# Designing a nanobody against GTP cyclohydrolase I

Target, GTP cyclohydrolase I from Lactobacillaceae: MFQAGYGRYATYGVIAVLPGEIIDSIWHIIDRNLQGVVPLQNMLNFNLGEKEGKLTITFTEADNAAIKITFDLPYSWNEEFPKEVLAYDDGRSQTILLPSEAS

Starting nanobody, numbered sequentially: EVQLVESGGGLVQTGGSLRLSCTASGSISDFVFMGWYRQVPGTQYELVAGINSEGSTYYEDSVKGRFTISRDNAKNTLYLQMNSLKPEDTGMYYCAGLLSRGGDVSWGQGTQVTVSS

The predicted pose of the binder on its target:
């Protein structure tokens, strides 16, 4: 799941609330830090939080609560950031979306 | 940058035990996730056991109840206690770690575990 080379998108809902560099950081985390390190399912959860004024992103998996990994990012926290985004791989394309957009 | 060195592998009979150690050149408390991986020749690496910075653990189904991962931050070492070993556990075992700042995953060079029948 989430092999590079597939079409990668973000929904208009995500683009409206997250800067492109943060969207790109989620793809970088998937490609450089998660792929081959933990088993990836077709739906990935990313919780956005704050630590000392800076953004954190916490990766979790629904079927494996023991896998919970928090990354520190160099971007300032913004209270308008969503608390959670999802990444979904349908086997043809890969999309970052809001939880409200998943159903 | 951070080097990981595995030790404790060897030849052991079925039903035996081994304890693997993974010592870091830097502080292992900087890793937000560490894991033990095994490779049977000609295959991809398989996550056997993992531990995050909060102490939560993951185990592959085939090792649950037999293997225990642990960290000792004071000794800068990750452990894998391997009990009730089976021939299917034979392989090269690697430790790896993720830093909170991102960057490339740090991998060790591996230690061989061979379980004879």
């Amino acid at each position: 799941m989430f092999q590079a080379g597939y079409g990668r998108y973000a929904t208009y809902g995500v683009i409206a609330v997250l800067p492109g560099e943060i969207i790109d950081s989620i793809w970088h985390i998937i490609d450089r830090n998660l792929q081959g390190v933990v088993p990836l399912q077709n739906m990935l959860n990313f919780n956005l939080g704050e630590k000392e004024g800076k953004l954190t992103i916490t990766f979790t998996e629904a079927d494996n609560a023991a896998i919970k990994i928090t990354f520190d990012l160099p971007y300032s926290w913004n209270e308008e950031f969503p608390k959670e985004v999802l990444a979904y791989d349908d086997g043809r394309s890969q999309t970052i979306l809001l939880p409200s957009e998943a159903s | 940058e951070v080097q990981l060195v595995e030790s404790g592998g060897g030849l052991v009979q079925t039903g035996g035990s081994l304890r693997l150690s993974c010592t870091a050149s830097g502080s292992i408390s900087d890793f937000v996730f560490m894991g033990w991986y095994r490779q049977v020749p000609g295959t991809q690496y398989e996550l056997v056991a993992g531990i995050n910075s909060e102490g939560s653990t993951y185990y592959e189904d085939s090792v649950k109840g037999r293997f225990t991962i642990s960290r000792d931050n004071a000794k800068n070492t990750l452990y894998l206690q391997m009990n009730s070993l089976k021939p299917e556990d034979t392989g090269m075992y690697y430790c790896a770690g993720l830093l909170s700042r991102g960057g490339d995953v740090s991998w060790g060079q591996g230690t061989q575990v061979t379980v004879s029948s």

All structures and effects of edits were inferred by computation, not measured.

## Design 1: Y58F

With Y58F in CDR2, the binder's predicted affinity held about steady. Both rings lay against target loop residues N64 and I67, suggesting that the hydroxyl added little. The starting sequence was retained.

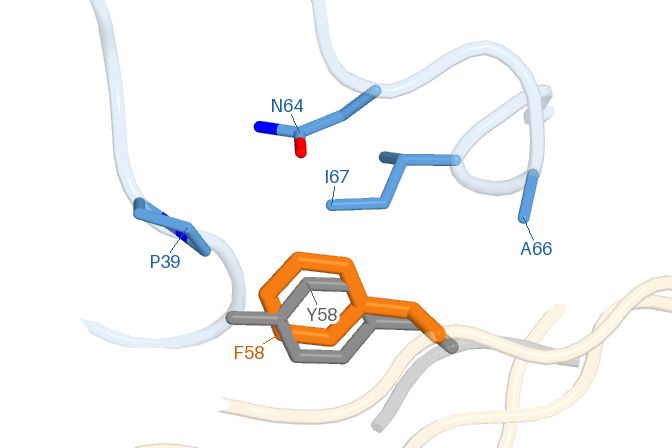
Y58F near target P39, N64, A66 and I67, with the old side chain gray, the new one orange and target residues blue. The close-ups each come from a single predicted structure, whose polar contacts are dashed; only those that persist from model to model count as bonds in the text.

## Design 2: S56L, S100N, V105Q

As a result of S56L, S100N and V105Q, predicted affinity was lost. In CDR2, L56 made fuller contact with target A66, and in CDR3, Q105 added hydrogen bonds to the backbone of target N33 and Q35. However, N100 gave up serine's hydrogen bonds to target D72, including one between backbones. That loss may have outweighed the gains, and the edits were dropped.

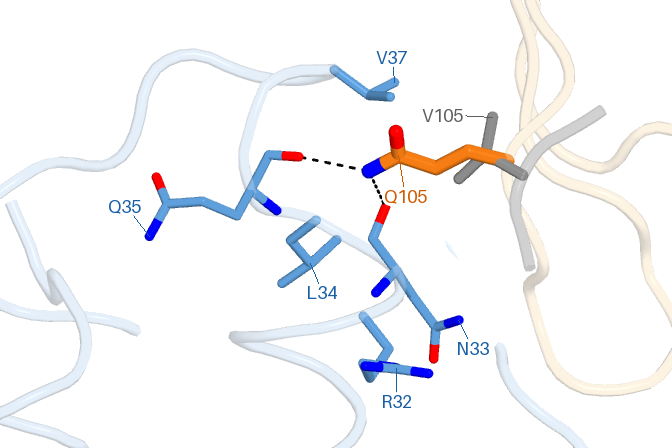
V105Q beside target N33, Q35 and V37.

## Design 3: L98I, G102A

Relative to the best design so far, the CDR3 edits L98I and G102A seemed to leave modelled complex formation about unchanged. I98 exchanged contact with target N33 for F71 while keeping V37 and I69, and A102 only grazed the target. Neither edit was kept.

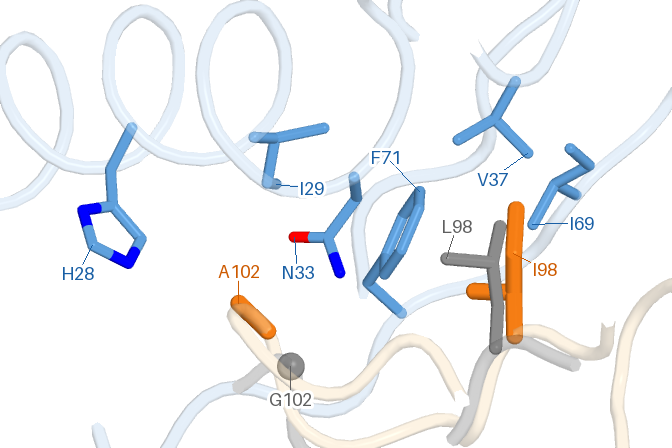
L98I and G102A near target I29, N33, V37, I69 and F71.

## Design 4: V32A, S100R

The variant carrying V32A and S100R was predicted to bind more strongly than the best design so far. R100 kept the backbone hydrogen bond to target D72, formed a salt bridge with it and lay against T70, despite the like charge of target K51 nearby. In CDR1, A32 largely withdrew from target I69. Either edit could have supplied the gain, and both were carried forward.

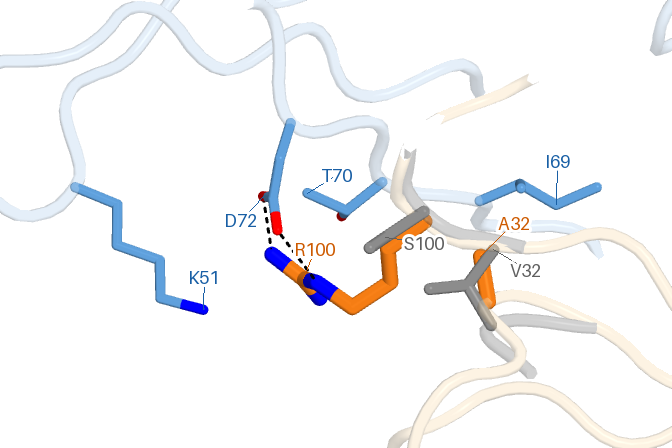
S100R and V32A near target K51, I69, T70 and D72.

## Design 5: F33L, N52S, G103T

When the binder carried F33L, N52S and G103T, its expected affinity fell sharply. S52 and T103 preserved hydrogen bonds to target K68 and N33, respectively. In CDR1, however, L33 touched target I67 and I69 without reaching V37 and V38 as phenylalanine had. Binder E54 also lost its salt bridge to target K68. Poorer hydrophobic coverage was one plausible cause, and the set was discarded.

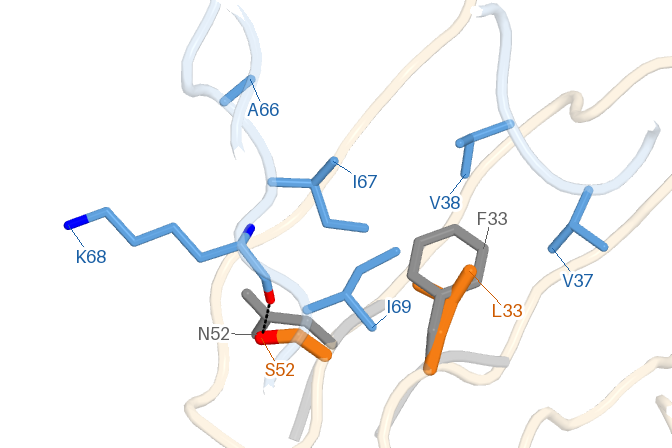
F33L and N52S near target V37, V38, I67, K68 and I69.

## Design 6: S56G, L98I, R100S

As a result of S56G, L98I and R100S, much predicted affinity was lost. G56 surrendered only a marginal contact, while I98 traded target N33 and I69 for V37. S100 kept the backbone bond to target D72 but lacked arginine's packing and salt bridge, and binder D104 lost its pairing with target R32. No single cause could be separated, and no edit was kept.

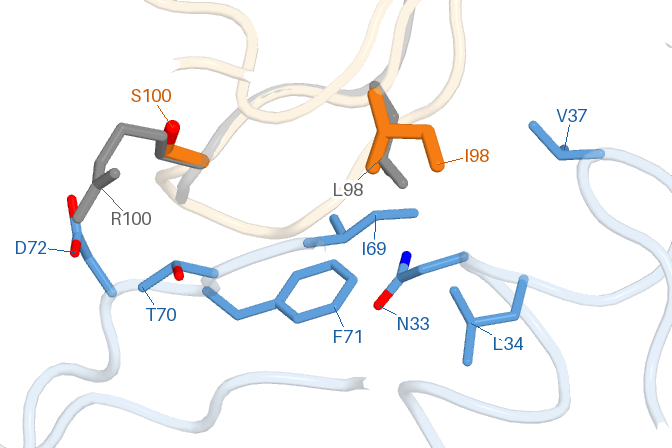
R100S and L98I near target N33, V37, I69, F71 and D72.

## Design 7: L98V

Relative to the best design so far, L98V seemed to favor complex formation in the prediction. Valine retained target N33 and F71 and touched V37 instead of I69. This exchange did not clearly explain the gain, although a side chain branched at its first carbon may have fitted better between the target's helix and strand. The edit was carried forward.

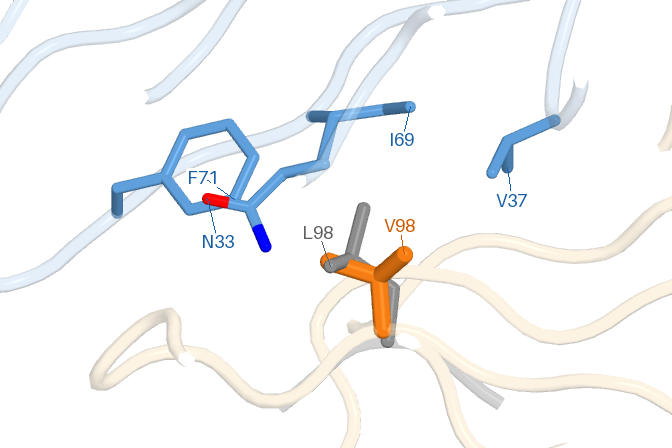
L98V among target N33, V37, I69 and F71.

## Design 8: A32V, T57D

The variant with A32V and T57D was computed to bind less strongly than the best design so far. V32 regained contact with target I69, but binder V98 lost target V37. In CDR2, D57 brushed target A66 just as threonine had. Either the restored bulk or the new charge could have been responsible, and both edits were dropped.

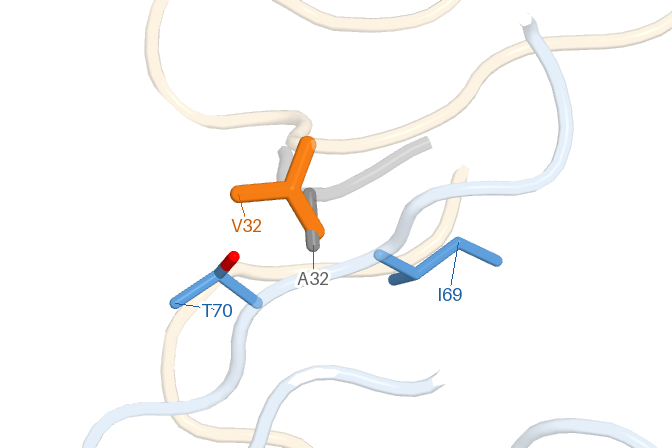
A32V beside target I69 and T70.

## Design 9: F33D, V98Y, G103Q

With F33D, V98Y and G103Q, the binder's predicted affinity fell steeply, and the complex could not be modelled reliably. Aspartate would have put a charge against target V37, V38 and I69, while tyrosine and glutamine might have crowded the area around target N33. These explanations remained conjectures, and the set was rejected.

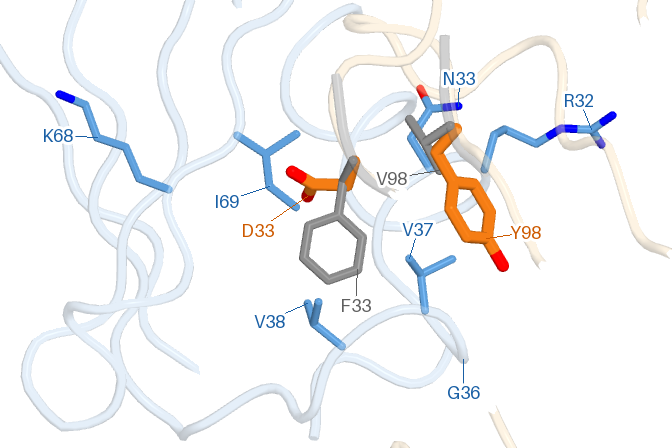
V98Y and F33D, laid onto the earlier design's pose, near target N33, V37, V38 and I69.

## Design 10: V98I

As a result of V98I, predicted affinity was neither appreciably gained nor lost. Isoleucine kept valine's contacts and added target I69, while binder F33 lost target V37. The site apparently accepted either of these similarly branched residues, and valine stayed.

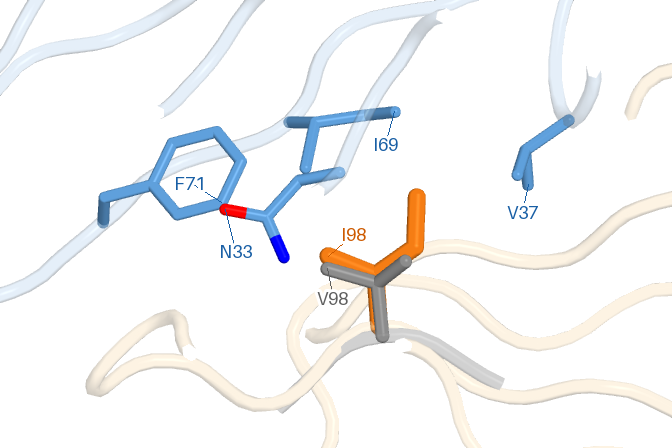
V98I among target N33, V37, I69 and F71.

## Design 11: G102A

Relative to the best design so far, G102A seemed to disfavor modelled complex formation. The methyl group brought this CDR3 residue near target I29 and D72 as well as N33 and F71, but all these contacts were faint and did not explain the decline. Glycine was retained. A similar cost might have masked a benefit of L98I in design 3.

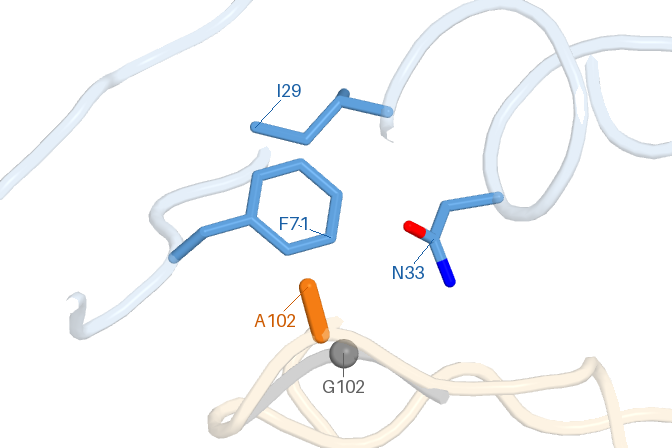
G102A near target I29, N33 and F71.

## Design 12: E54D, R101S, G102A

The variant combining E54D, R101S and G102A was predicted to bind more strongly than the best design so far. In CDR2, the shorter D54 kept the salt bridge to target K68, and N52 gained a hydrogen bond to the backbone of target A66. S101, like arginine, scarcely met target D72. A102 now rested on target F71 and hydrogen-bonded through its backbone to N33. Since G102A alone had been unfavorable, the gain presumably depended on one or both companion edits. All three were carried forward.

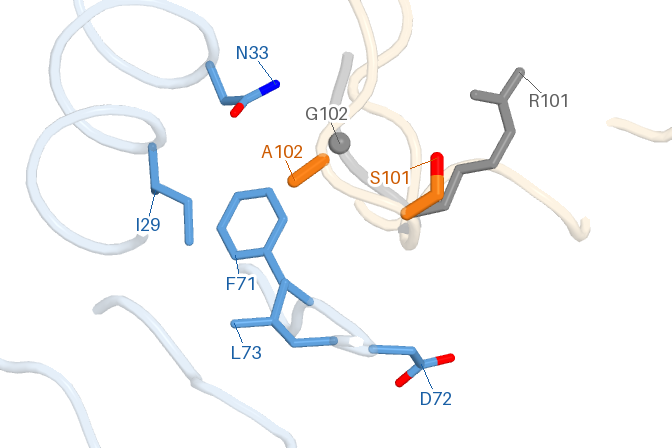
G102A and R101S near target I29, N33, F71 and D72.

## Design 13: F33T

Once the binder carried F33T, its expected affinity dropped sharply. Phenylalanine had spanned target V38, I67 and I69, whereas threonine reached only I69, and binder framework residue L47 also lost target V38. The small, partly polar side chain probably left this hydrophobic patch poorly covered, so F33 stayed.

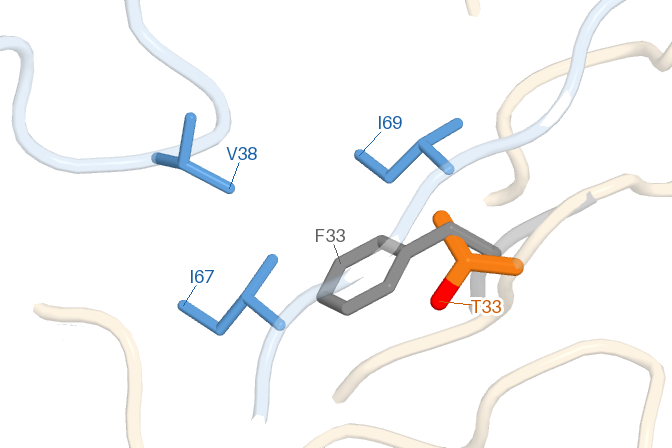
F33T facing target V38, I67 and I69.

## Design 14: N52I

As a result of N52I, a large amount of predicted affinity was lost. Asparagine had hydrogen-bonded to the backbone of target A66 and K68. Isoleucine lay against A66 and I67 but had no polar group to replace those bonds, and binder D54 lost its salt bridge to target K68. Nonpolar contact appeared a poor substitute here, and N52 was retained.

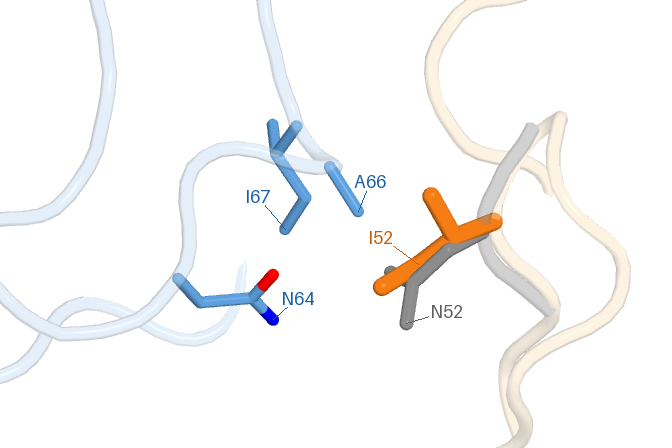
N52I near target N64, A66 and I67, with the old binder laid onto the new pose.

## Design 15: R100M

Relative to the best design so far, R100M seemed to leave predicted complex formation essentially unaffected. Methionine kept the backbone bond to target D72 while removing both the salt bridge and the like charge near target K51. The two electrostatic effects may have cancelled, so a positive charge did not appear essential. R100 stayed.

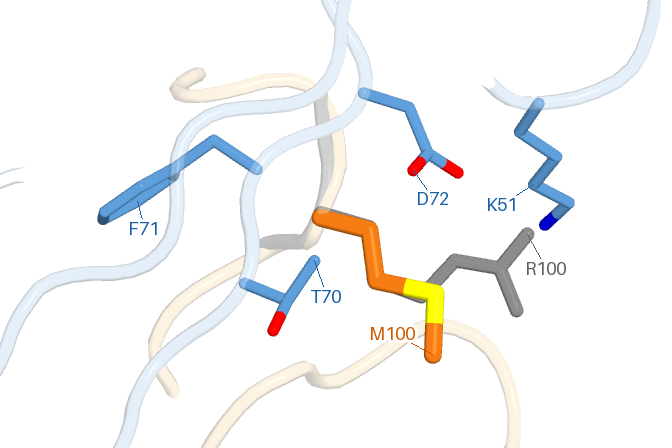
R100M near target K51, T70, F71 and D72.

## Design 16: F33M, V98M

The variant with F33M and V98M was computed to bind far less strongly than the best design so far. M33 held only target I69, losing V38 and I67, while M98 left target F71 for N33, V37 and I69. Binder A102 also lost its hydrogen bond to target N33. Flexible chains may have replaced the ring and the compact valine poorly, and both edits were rejected.

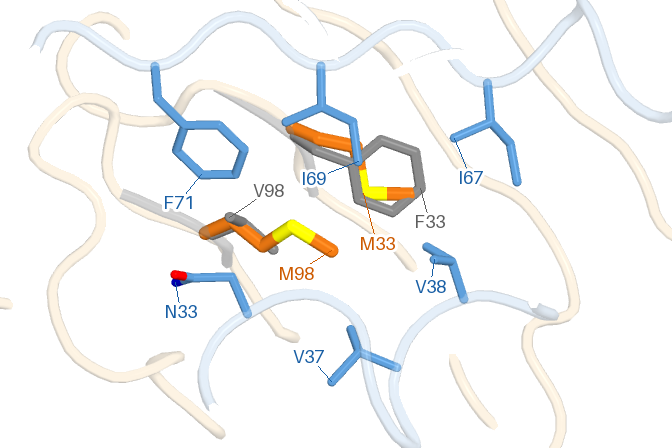
V98M and F33M among target N33, V37, V38, I67, I69 and F71.

## Design 17: N52Q, D54Y, Y58P

With N52Q, D54Y and Y58P, the binder's predicted affinity fell. Q52 preserved the hydrogen bonds to the backbone of target A66 and K68. Y54, however, gave up the K68 salt bridge and found no stable partner, and P58 kept target I67 but lost N64 and A66. Either loss could have mattered, and the edits were dropped.

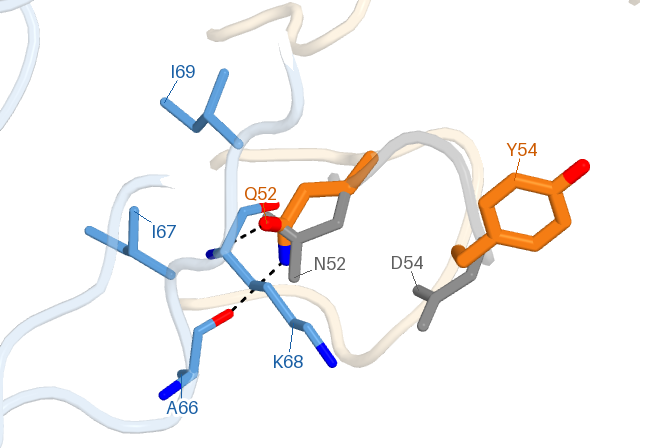
N52Q and D54Y near target A66, I67, K68 and I69.

## What the target favors

Design 12 was the best overall, with far stronger predicted binding than the start and a confidently modelled interface. It carried V32A, E54D, L98V, S100R, R101S and G102A.

Final sequence: EVQLVESGGGLVQTGGSLRLSCTASGSISDFAFMGWYRQVPGTQYELVAGINSDGSTYYEDSVKGRFTISRDNAKNTLYLQMNSLKPEDTGMYYCAGVLRSAGDVSWGQGTQVTVSS

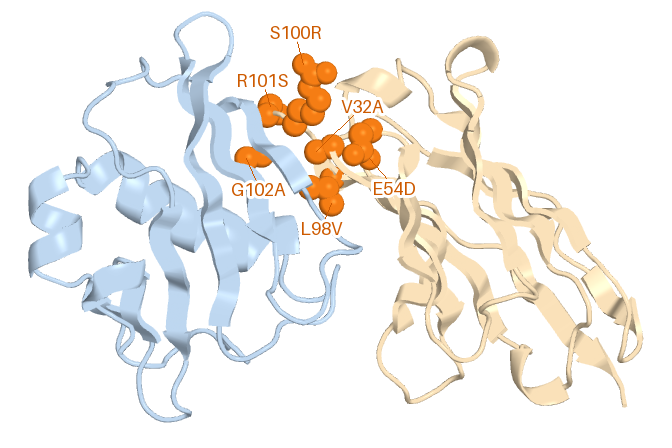
The final complex, with the target pale blue, the binder pale orange and side chains that differ from the start as orange spheres.

The predictions favored phenylalanine at binder position 33, covering target V38, I67 and I69, with the unedited framework residues Y37 and L47 meeting target V37 and V38. In CDR2, they favored a side chain at 52 that could hydrogen-bond to the target backbone, an acid at 54 facing target K68, and an aromatic ring at 58 against target N64 and I67.

In CDR3, position 98 did best with valine or isoleucine beside target F71. Position 100 accepted arginine or methionine, both preserving the backbone bond to target D72. Binder residues 102 and 103 offered their backbones to target N33, although alanine at 102 featured in a gain only alongside D54 and S101.

The predictions argued against replacing the binder's F33, putting a nonpolar residue at 52 and, less conclusively, enlarging 98 to methionine or tyrosine. Added contacts often brought no predicted benefit, particularly when existing backbone hydrogen bonds were lost.